The starting design is a 113-residue nanobody that sits against strands, loops and a helix of its target, the ATP-binding protein of a Thermotoga ABC transporter, using all three CDRs and part of its framework.

Target sequence, possibly a single domain: MKKSYGKKKKVLDGVSFSLEKGKSLGIVGQNSAGKTTLLKILATILKPDEGRLFLFEKNALKDLSYIRKRIAFVPEFPALLEELTVRENLLFFSRLRGVKMENFIVSELMLEPFMGTLVRNASKGVKQRTALAVALFGNPELLILDEPTSGLDVESASIVRSKLKRLKEEGITVIISSHIREDIEELCDEILVINGENGGDGFERDR

Starting nanobody: DVQLVESGGGLVQPGGSLRLSCAASESTFEIRAAAWYRQGPGEQRELVAVILNERTTSYADSVKGRFTISRDNAKNMVYLLMSNLRPEDTAVYYCNRFNAEPWGQGTQVTVSS

Here is the predicted structure of the unmutated complex.
């Protein structure tokens, strides 16, 4: 059974939660910076100023090498190589991470027609699915996605949601940030609201 | 498509309580995930509470412990029970299927001594 904590200073304060293995969490609310900061802390890309983070029943801040091998993070705007094709990006990032490109993942994300397309010329939907494929080649136990379907056409969003649903059914733990109803209704077992420092009630954020 | 309609707002004193109600404009439409939002004067609409089902709820930090979102599946209704109200809670409150058009007219809650 897996448990996670998150804590922040100015962007997030007093955030605390846990998520069981194989469950999904939707992070919602007005504070876009707070949501992204929380996701990066959970992905061990940022360190919290205070608090504890337990992933896979381990103190993540003390065992980063073990933890990072089991986590994948997909940002809203992936840093793909714009001057290379989809295929070349898949191969490059697979080799960089020491994992194999898996054809069934490419197929499930409907990337075959776009393998020869320069990423610079690809739609946001194709770019996002390419980044998700790269993340999945490492067989993560925890998949963290920042606005995974934002700005995608209906078909691309459906492809991403279908893949995430399948991953959940396979026991993968999923955390997303989203403002999109279909993501919340179709993908999330639990919800965390993050409104951040603009809470307006005179909370300690006015310093 | 289907609009959620808010009711139950009003004028209350600080420390008071109100219960807001939310119903679908078409009685045969099953409300699934639902949320309450609020928008104060000159402010952006903010998410206050979310309910996925009877047991899965979440709240903005500013209202935790004071507000309770709930649903009655038999009546196909969603509620927001607001307790210990503060002047800062003054806003137009909206019920929605989570950032989905169309939005209702909202219901005004005013907390003033």
């Amino acid at each position: 059974m897996k448990k996670s904590y998150g804590k922040k200073k100015k962007v997030l304060d007093g955030v605390s939660f846990s998520l069981e293995k194989g469950k999904s969490l939707g992070i919602v609310g007005q504070n876009s910076a707070g949501k992204t900061t929380l996701l990066k802390i959970l992905a061990t890309i940022l360190k919290p100023d205070e608090g504890r983070l337990f992933l896979f029943e381990k103190n993540a801040l003390k065992d980063l090498s073990y933890i990072r091998k089991r986590i994948a993070f997909v940002p809203e705007f992936p840093a793909l190589l714009e001057e290379l094709t989809v295929r070349e990006n898949l191969l490059f990032f697979s080799r960089l991470r020491g994992v194999k490109m898996e054809n069934f993942i490419v197929s499930e994300l409907m990337l075959e027609p776009f393998m020869g397309t320069l990423v610079r010329n690809a739609s946001k939907g194709v770019k996002q699915r390419t980044a998700l494929a790269v993340a999945l080649f490492g067989n993560p136990e925890l998949l963290i996605l920042d606005e995974p379907t934002s700005g995608l056409d209906v078909e691309s969003a459906s492809i991403v949601r279908s893949k995430l649903k399948r991953l959940k059914e396979e026991g993968i733990t999923v955390i997303i940030s989203s403002h999109i109803r279909e993501d919340i209704e179709e993908l999330c077992d639990e919800i965390l609201v993050i409104n951040g420092e603009n809470g307006g009630d005179g909370f300690e954020r006015d310093r | 498509d289907v609009q959620l309609v808010e009711s139950g707002g009003g004028l209350v004193q600080p420390g008071g309580s109100l219960r807001l109600s939310c119903a679908a404009s078409e009685s045969t439409f099953e409300i699934r995930a639902a949320a309450w939002y609020r928008q104060g004067p000159g402010e952006q609409r903010e998410l206050v509470a979310v309910i996925l089902n009877e047991r899965t709820t979440s709240y903005a930090d500013s209202v935790k412990g004071r507000f309770t979102i709930s649903r009655d599946n038999a009546k196909n209704m969603v509620y927001l029970l607001m307790s210990n109200l503060r002047p800062e809670d003054t806003a137009v409150y909206y019920c929605n299927r989570f950032n989905a058009e169309p939005w209702g007219q909202g219901t005004q809650v005013t907390v003033s001594s």

Numbering is sequential along each chain. CDR1 meets target E185, CDR2 lies along the target strand around I191, and CDR3 reaches target V28 and the stretch from H179 to I184. Framework residue L47 touches target V28 and V193. All structures here are computer models, and the effects on binding are predicted from them rather than measured.

## Variant 1: F98E

Q: In CDR3, F98 nestles among target V28, H179, I180, R181 and I184. What happens when it becomes glutamate?

A: The result is a large predicted loss, with no reliable placement of the nanobody. Glutamate probably cannot replace the ring's nonpolar contacts, and its charge would be costly to bury. The starting sequence remains the working design.

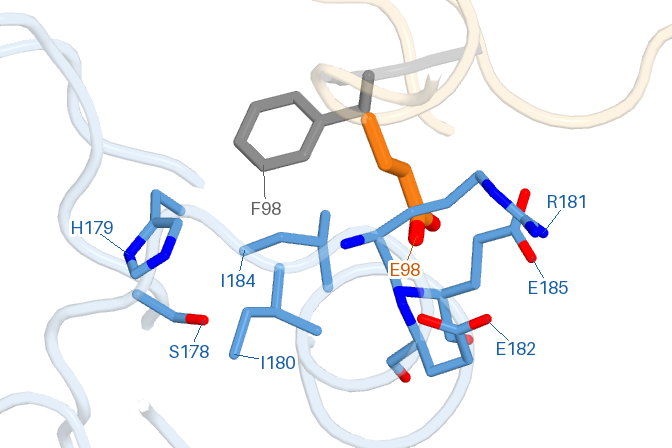
F98E laid onto the earlier pose near target H179, I180, R181 and I184, with the old side chain gray, the new one orange and target residues blue. These views use one predicted model apiece and draw its polar contacts as dashes; the text counts only contacts that most of the models share.

## Variant 2: N53G

Q: N53 in CDR2 makes no steady contact with the target. Does replacing it with glycine matter?

A: N53G is predicted to strengthen binding and joins the working design. Glycine makes no steady contact either, but R32 gains a hydrogen bond to the target's C188 backbone, the A33 backbone bonds to target E185, and T56 meets target E190. S58 loses its bond to target I191. Glycine's flexibility may let the loop settle differently.

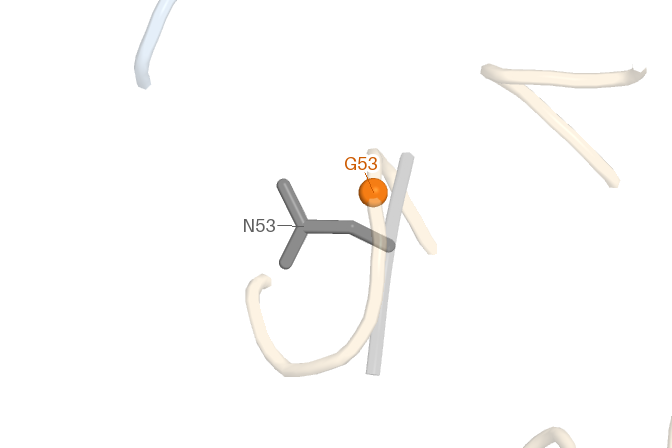
N53G, with no target residue close enough to draw.

## Variant 3: V50F

Q: V50 in CDR2 rests against target I191. How does the larger phenylalanine fare?

A: It is expected to reduce affinity sharply, so valine stays. The ring reaches target I184 as well as I191, but S58 loses contact with target L192 and V193. The added bulk may shift CDR2 along the target strand.

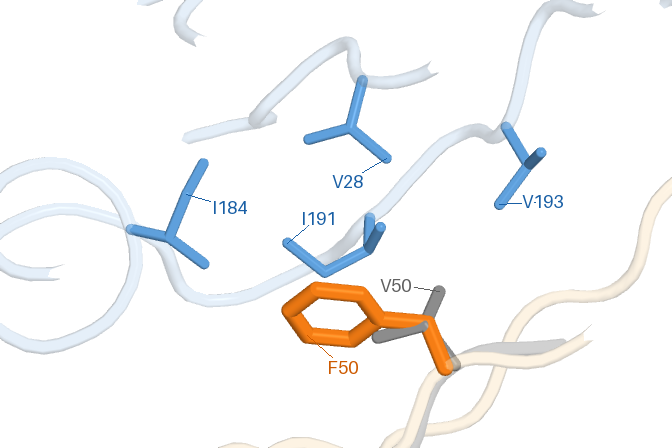
V50F beside target V28, I184, I191 and V193.

## Variant 4: A33L

Q: A33 in CDR1 touches target E185 and hydrogen-bonds to it through the binder backbone. What does leucine do here?

A: It brings a predicted gain, and the working design becomes A33L/N53G. Leucine lies against R181, I184 and E185 on the target helix, probably filling space that alanine leaves open. T56 and S58 gain hydrogen bonds to the target backbone at D189 and I191, respectively, while R32, position 33 and R45 give up theirs.

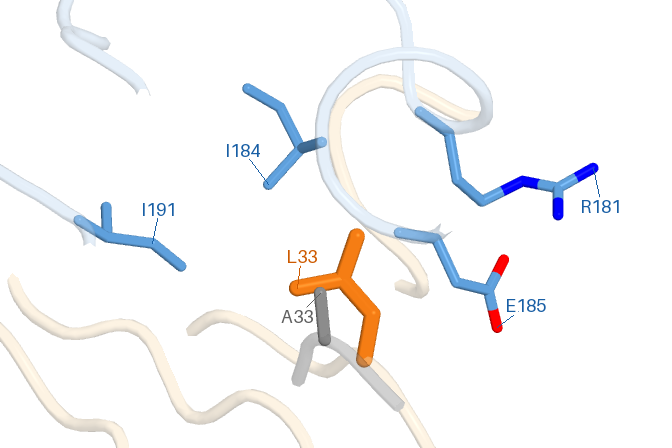
A33L with target R181, I184, E185 and I191.

## Variant 5: F98L

Q: The F98 ring spans target V28, H179, I180, R181 and I184. What follows if leucine, also hydrophobic, takes its place?

A: F98L is predicted to weaken binding greatly and is dropped. Leucine keeps only target R181 and I184, and neighboring N99 loses its hydrogen bond to the target's H179 backbone. The site appears to need the ring's breadth as well as its nonpolar character.

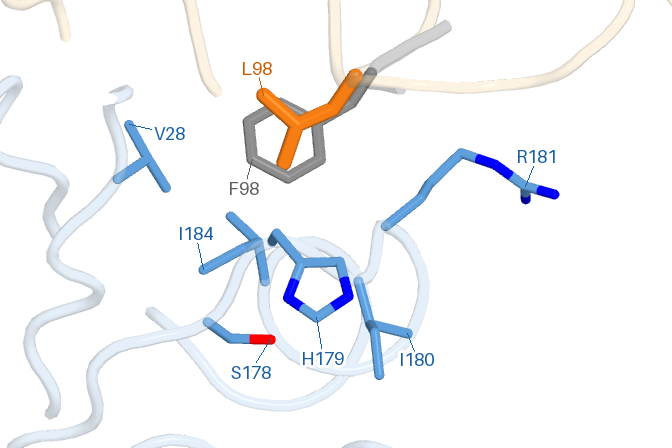
F98L among target V28, H179, I180, R181 and I184.

## Variant 6: L52R

Q: L52 in CDR2 contacts target E185, C188 and I191. What is the effect of arginine?

A: This is a predicted loss, and leucine is retained. Arginine hydrogen-bonds to the target backbone at I184, E185 and C188, and R32 gains a salt bridge to target E185. However, position 52 no longer touches target I191. The polar bonds may not repay that lost contact and the cost of stripping water from arginine.

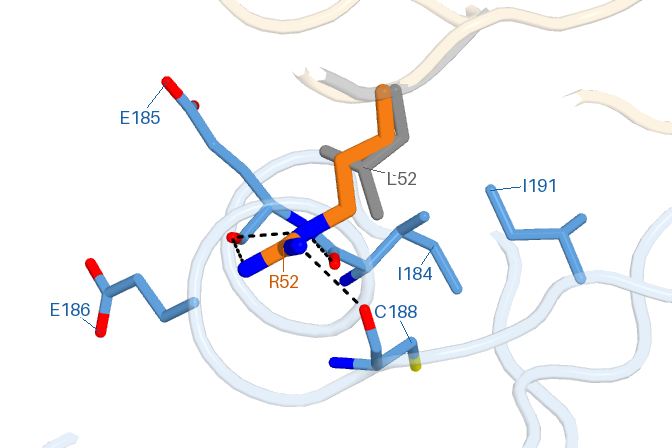
L52R near target I184, E185, C188 and I191.

## Variant 7: R97W

Q: R97 in CDR3 lies against target R181, bringing positive charges close together. How does uncharged tryptophan compare?

A: Tryptophan is expected to reduce affinity substantially, so R97 remains. The ring only grazes target R181, L52 loses target C188, and T56 loses target D189 and E190. Arginine's long, flexible chain may supply a contact worth more than the repulsion costs.

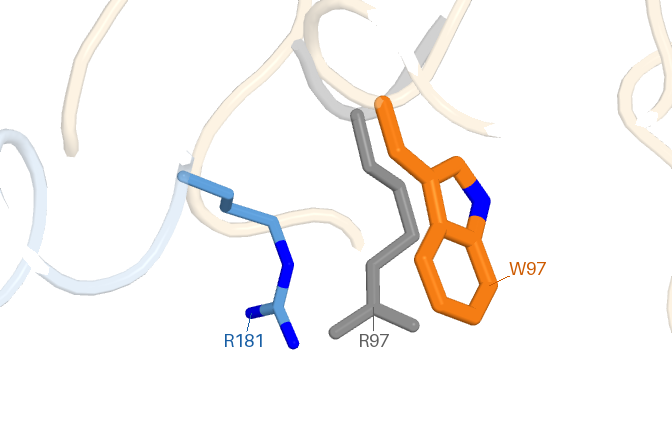
R97W next to target R181.

## Variant 8: R32K

Q: R32 in CDR1 leans on target E185. What changes with lysine?

A: Predicted binding is about the same, and the working design keeps arginine. Lysine also touches target E185, which suggests that arginine's particular head group is unnecessary here.

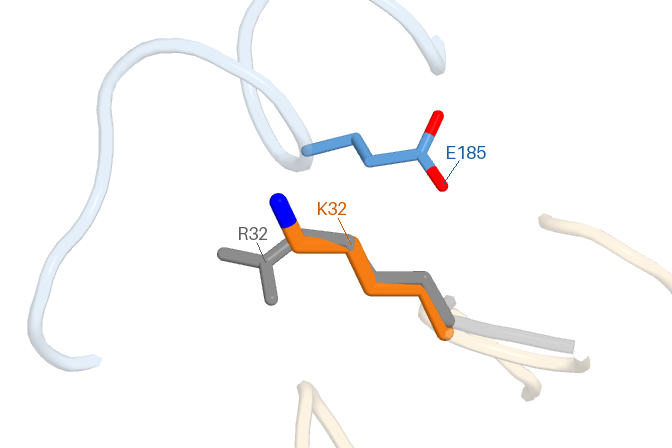
R32K beside target E185.

## Variant 9: L52F

Q: L52 sits against target E185, C188 and I191. What if it becomes phenylalanine?

A: A large predicted loss rules out this mutation. The ring keeps target E185 and I191 but misses C188, while R32, V50 and T56 lose interactions with target E185, I191 and D189, respectively. Taken with L52R, this suggests that leucine's shape matters along with its hydrophobicity.

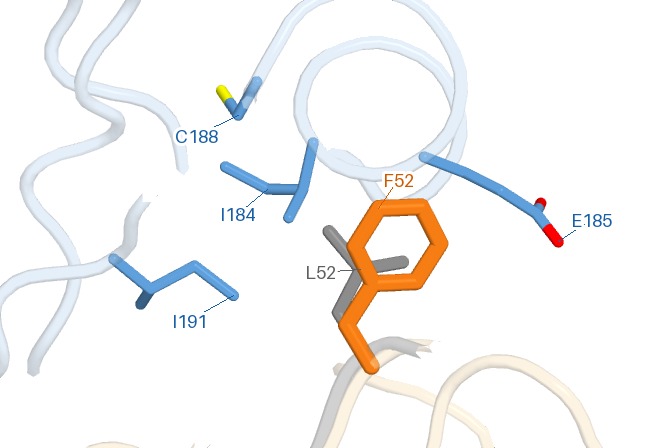
L52F with target I184, E185, C188 and I191.

## Variant 10: F98D

Q: F98 contacts target R181 as well as V28, H179, I180 and I184. How does the short, acidic aspartate do?

A: F98D is predicted to weaken binding severely and is discarded. No dependable bound arrangement emerges. As with glutamate, the likely problem is a charge in a site suited to a broad nonpolar ring.

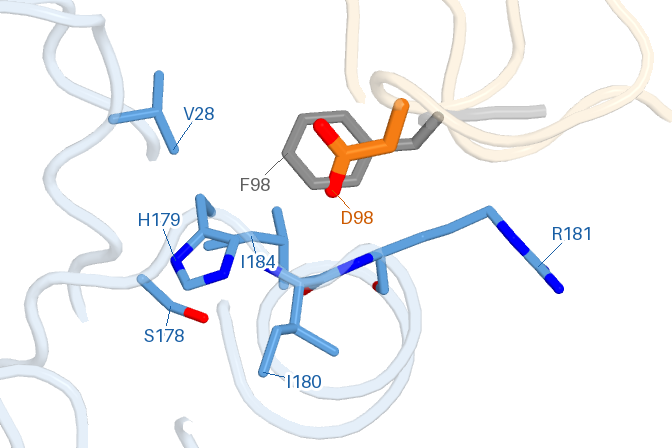
F98D near target V28, H179, I180, R181 and I184.

## Variant 11: S58W

Q: S58 in CDR2 touches target I191 and hydrogen-bonds to the target backbone at I191 and V193. What comes of substituting tryptophan?

A: The predicted loss is large, so serine stays. The nanobody's position becomes uncertain, leaving no contacts to interpret. Plausibly, tryptophan is too big for such a close approach to the strand, and it also lacks serine's hydroxyl.

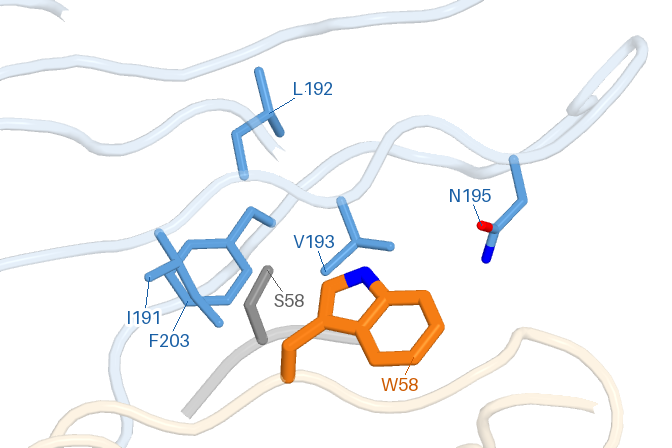
S58W alongside target I191, L192, V193, N195 and F203.

## Variant 12: R32S

Q: R32 touches the acidic target residue E185. What happens with serine, which is short and neutral?

A: Expected affinity hardly changes, and the mutation is not carried forward. Serine just brushes target E185, and L52 loses contact with target C188. Together with R32K, this implies that neither length nor charge contributes much at position 32.

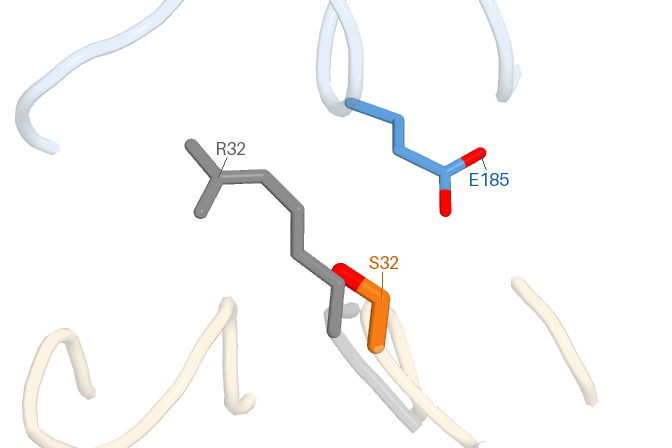
R32S next to target E185.

## Variant 13: V50Y

Q: V50 makes a nonpolar contact with target I191. How does tyrosine perform in its place?

A: V50Y is expected to reduce affinity greatly and is set aside. The model gives no trustworthy placement. Since phenylalanine also fares poorly, an aromatic ring probably crowds this part of the interface.

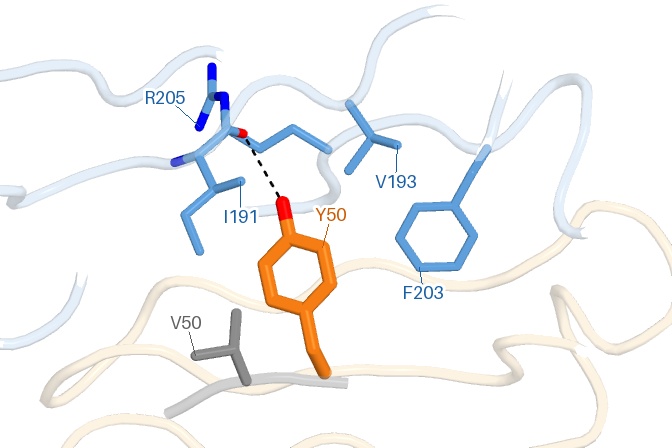
V50Y with target I191, V193, F203 and R205.

## Variant 14: L33R

Q: L33 lies across target R181, I184 and E185. What does arginine make of this mixed surface?

A: It gives a large predicted loss, and L33 is kept. No convincing complex forms in the model. Although arginine could in principle pair with target E185, it would probably also put charge beside target R181 and the nonpolar I184.

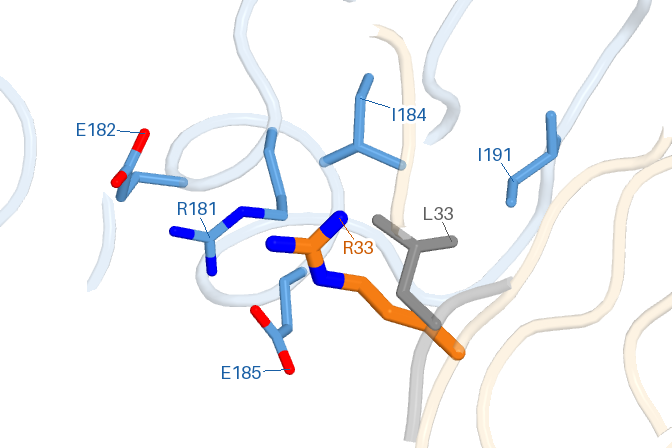
L33R laid onto the earlier pose near target R181, I184, E185 and I191.

## Variant 15: L33Y

Q: Suppose L33, with its contacts to target R181, I184 and E185, becomes tyrosine. What is the outcome?

A: Tyrosine is predicted to weaken binding markedly, leaving the working design unchanged. How this variant would sit is unclear. The series suggests a space that alanine underfills, leucine fits, and tyrosine or arginine overfills or makes too polar.

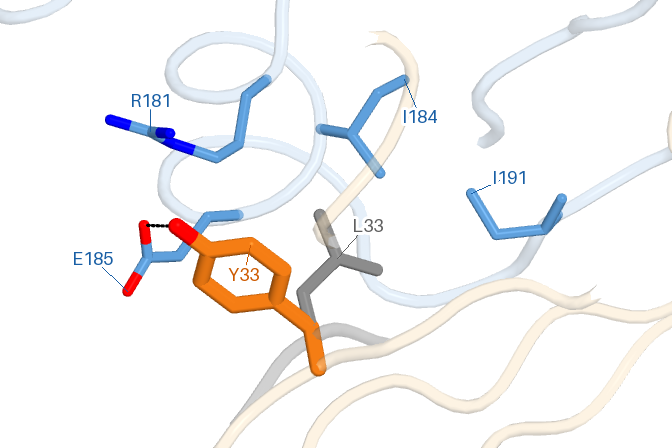
L33Y beside target R181, I184, E185 and I191.

## Variant 16: V50S

Q: V50 touches target I191. What results from the smaller, polar serine?

A: A large predicted loss follows, so valine remains. Serine scarcely reaches target I191, and L33, L52 and T56 lose interactions with target R181, C188 and D189, respectively. With the aromatic variants, this points to a need for a compact hydrophobic side chain.

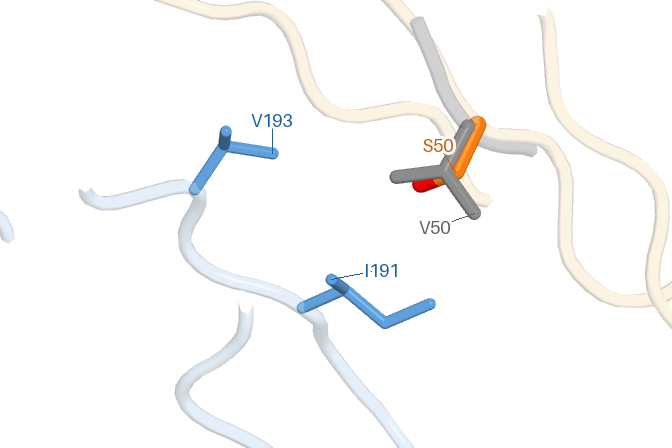
V50S near target I191 and V193.

## Variant 17: T56R

Q: T56 in CDR2 hydrogen-bonds to the target's D189 backbone and touches target E190 and I191. How does arginine fare beside this acidic stretch?

A: T56R is expected to reduce affinity steeply and is not adopted. The bond to target D189 survives, but the contacts with target E190 and I191 disappear, and L52 loses target C188. No salt bridge appears, and threonine's close fit seems more useful than a complementary charge.

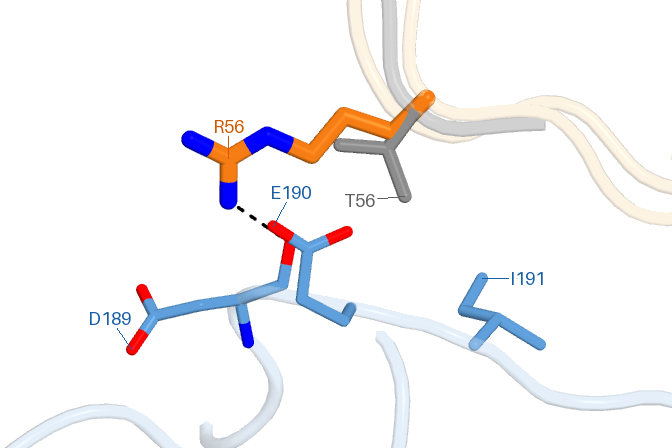
T56R with target D189, E190 and I191.

## The final design and what the target favors

The best design is A33L/N53G, a large predicted gain over the start, with a confidently modelled interface.

Final sequence: DVQLVESGGGLVQPGGSLRLSCAASESTFEIRLAAWYRQGPGEQRELVAVILGERTTSYADSVKGRFTISRDNAKNMVYLLMSNLRPEDTAVYYCNRFNAEPWGQGTQVTVSS

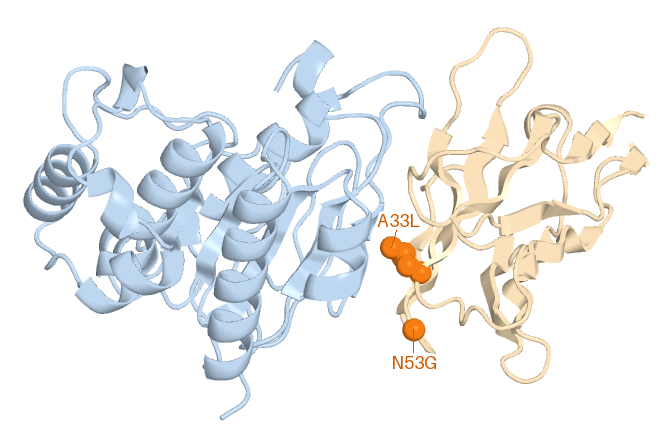
The whole final complex, with the target pale blue, the binder pale orange and the A33L/N53G positions as orange spheres.

The predictions favor a closely fitted hydrophobic center. That means phenylalanine at binder position 98 for the patch around target V28, I180 and I184, leucine at 33 against the target helix, and valine at 50 and leucine at 52 over target I191. Beside these, the small polar T56 and S58 hydrogen-bond to the target backbone. Glycine is preferred over asparagine at 53, apparently for indirect reasons, and arginine over tryptophan at 97, despite the nearby like charge. Position 32 tolerates lysine or serine, while binder L47 and N99 make contacts but remain untested.

The predictions argue against putting charge in the hydrophobic center, placing aromatic rings at 33, 50, 52 or 58, shrinking F98 or V50, and trading T56 for a long basic side chain. On this surface, they reward a match in size and shape more than an added charge or hydrogen bond.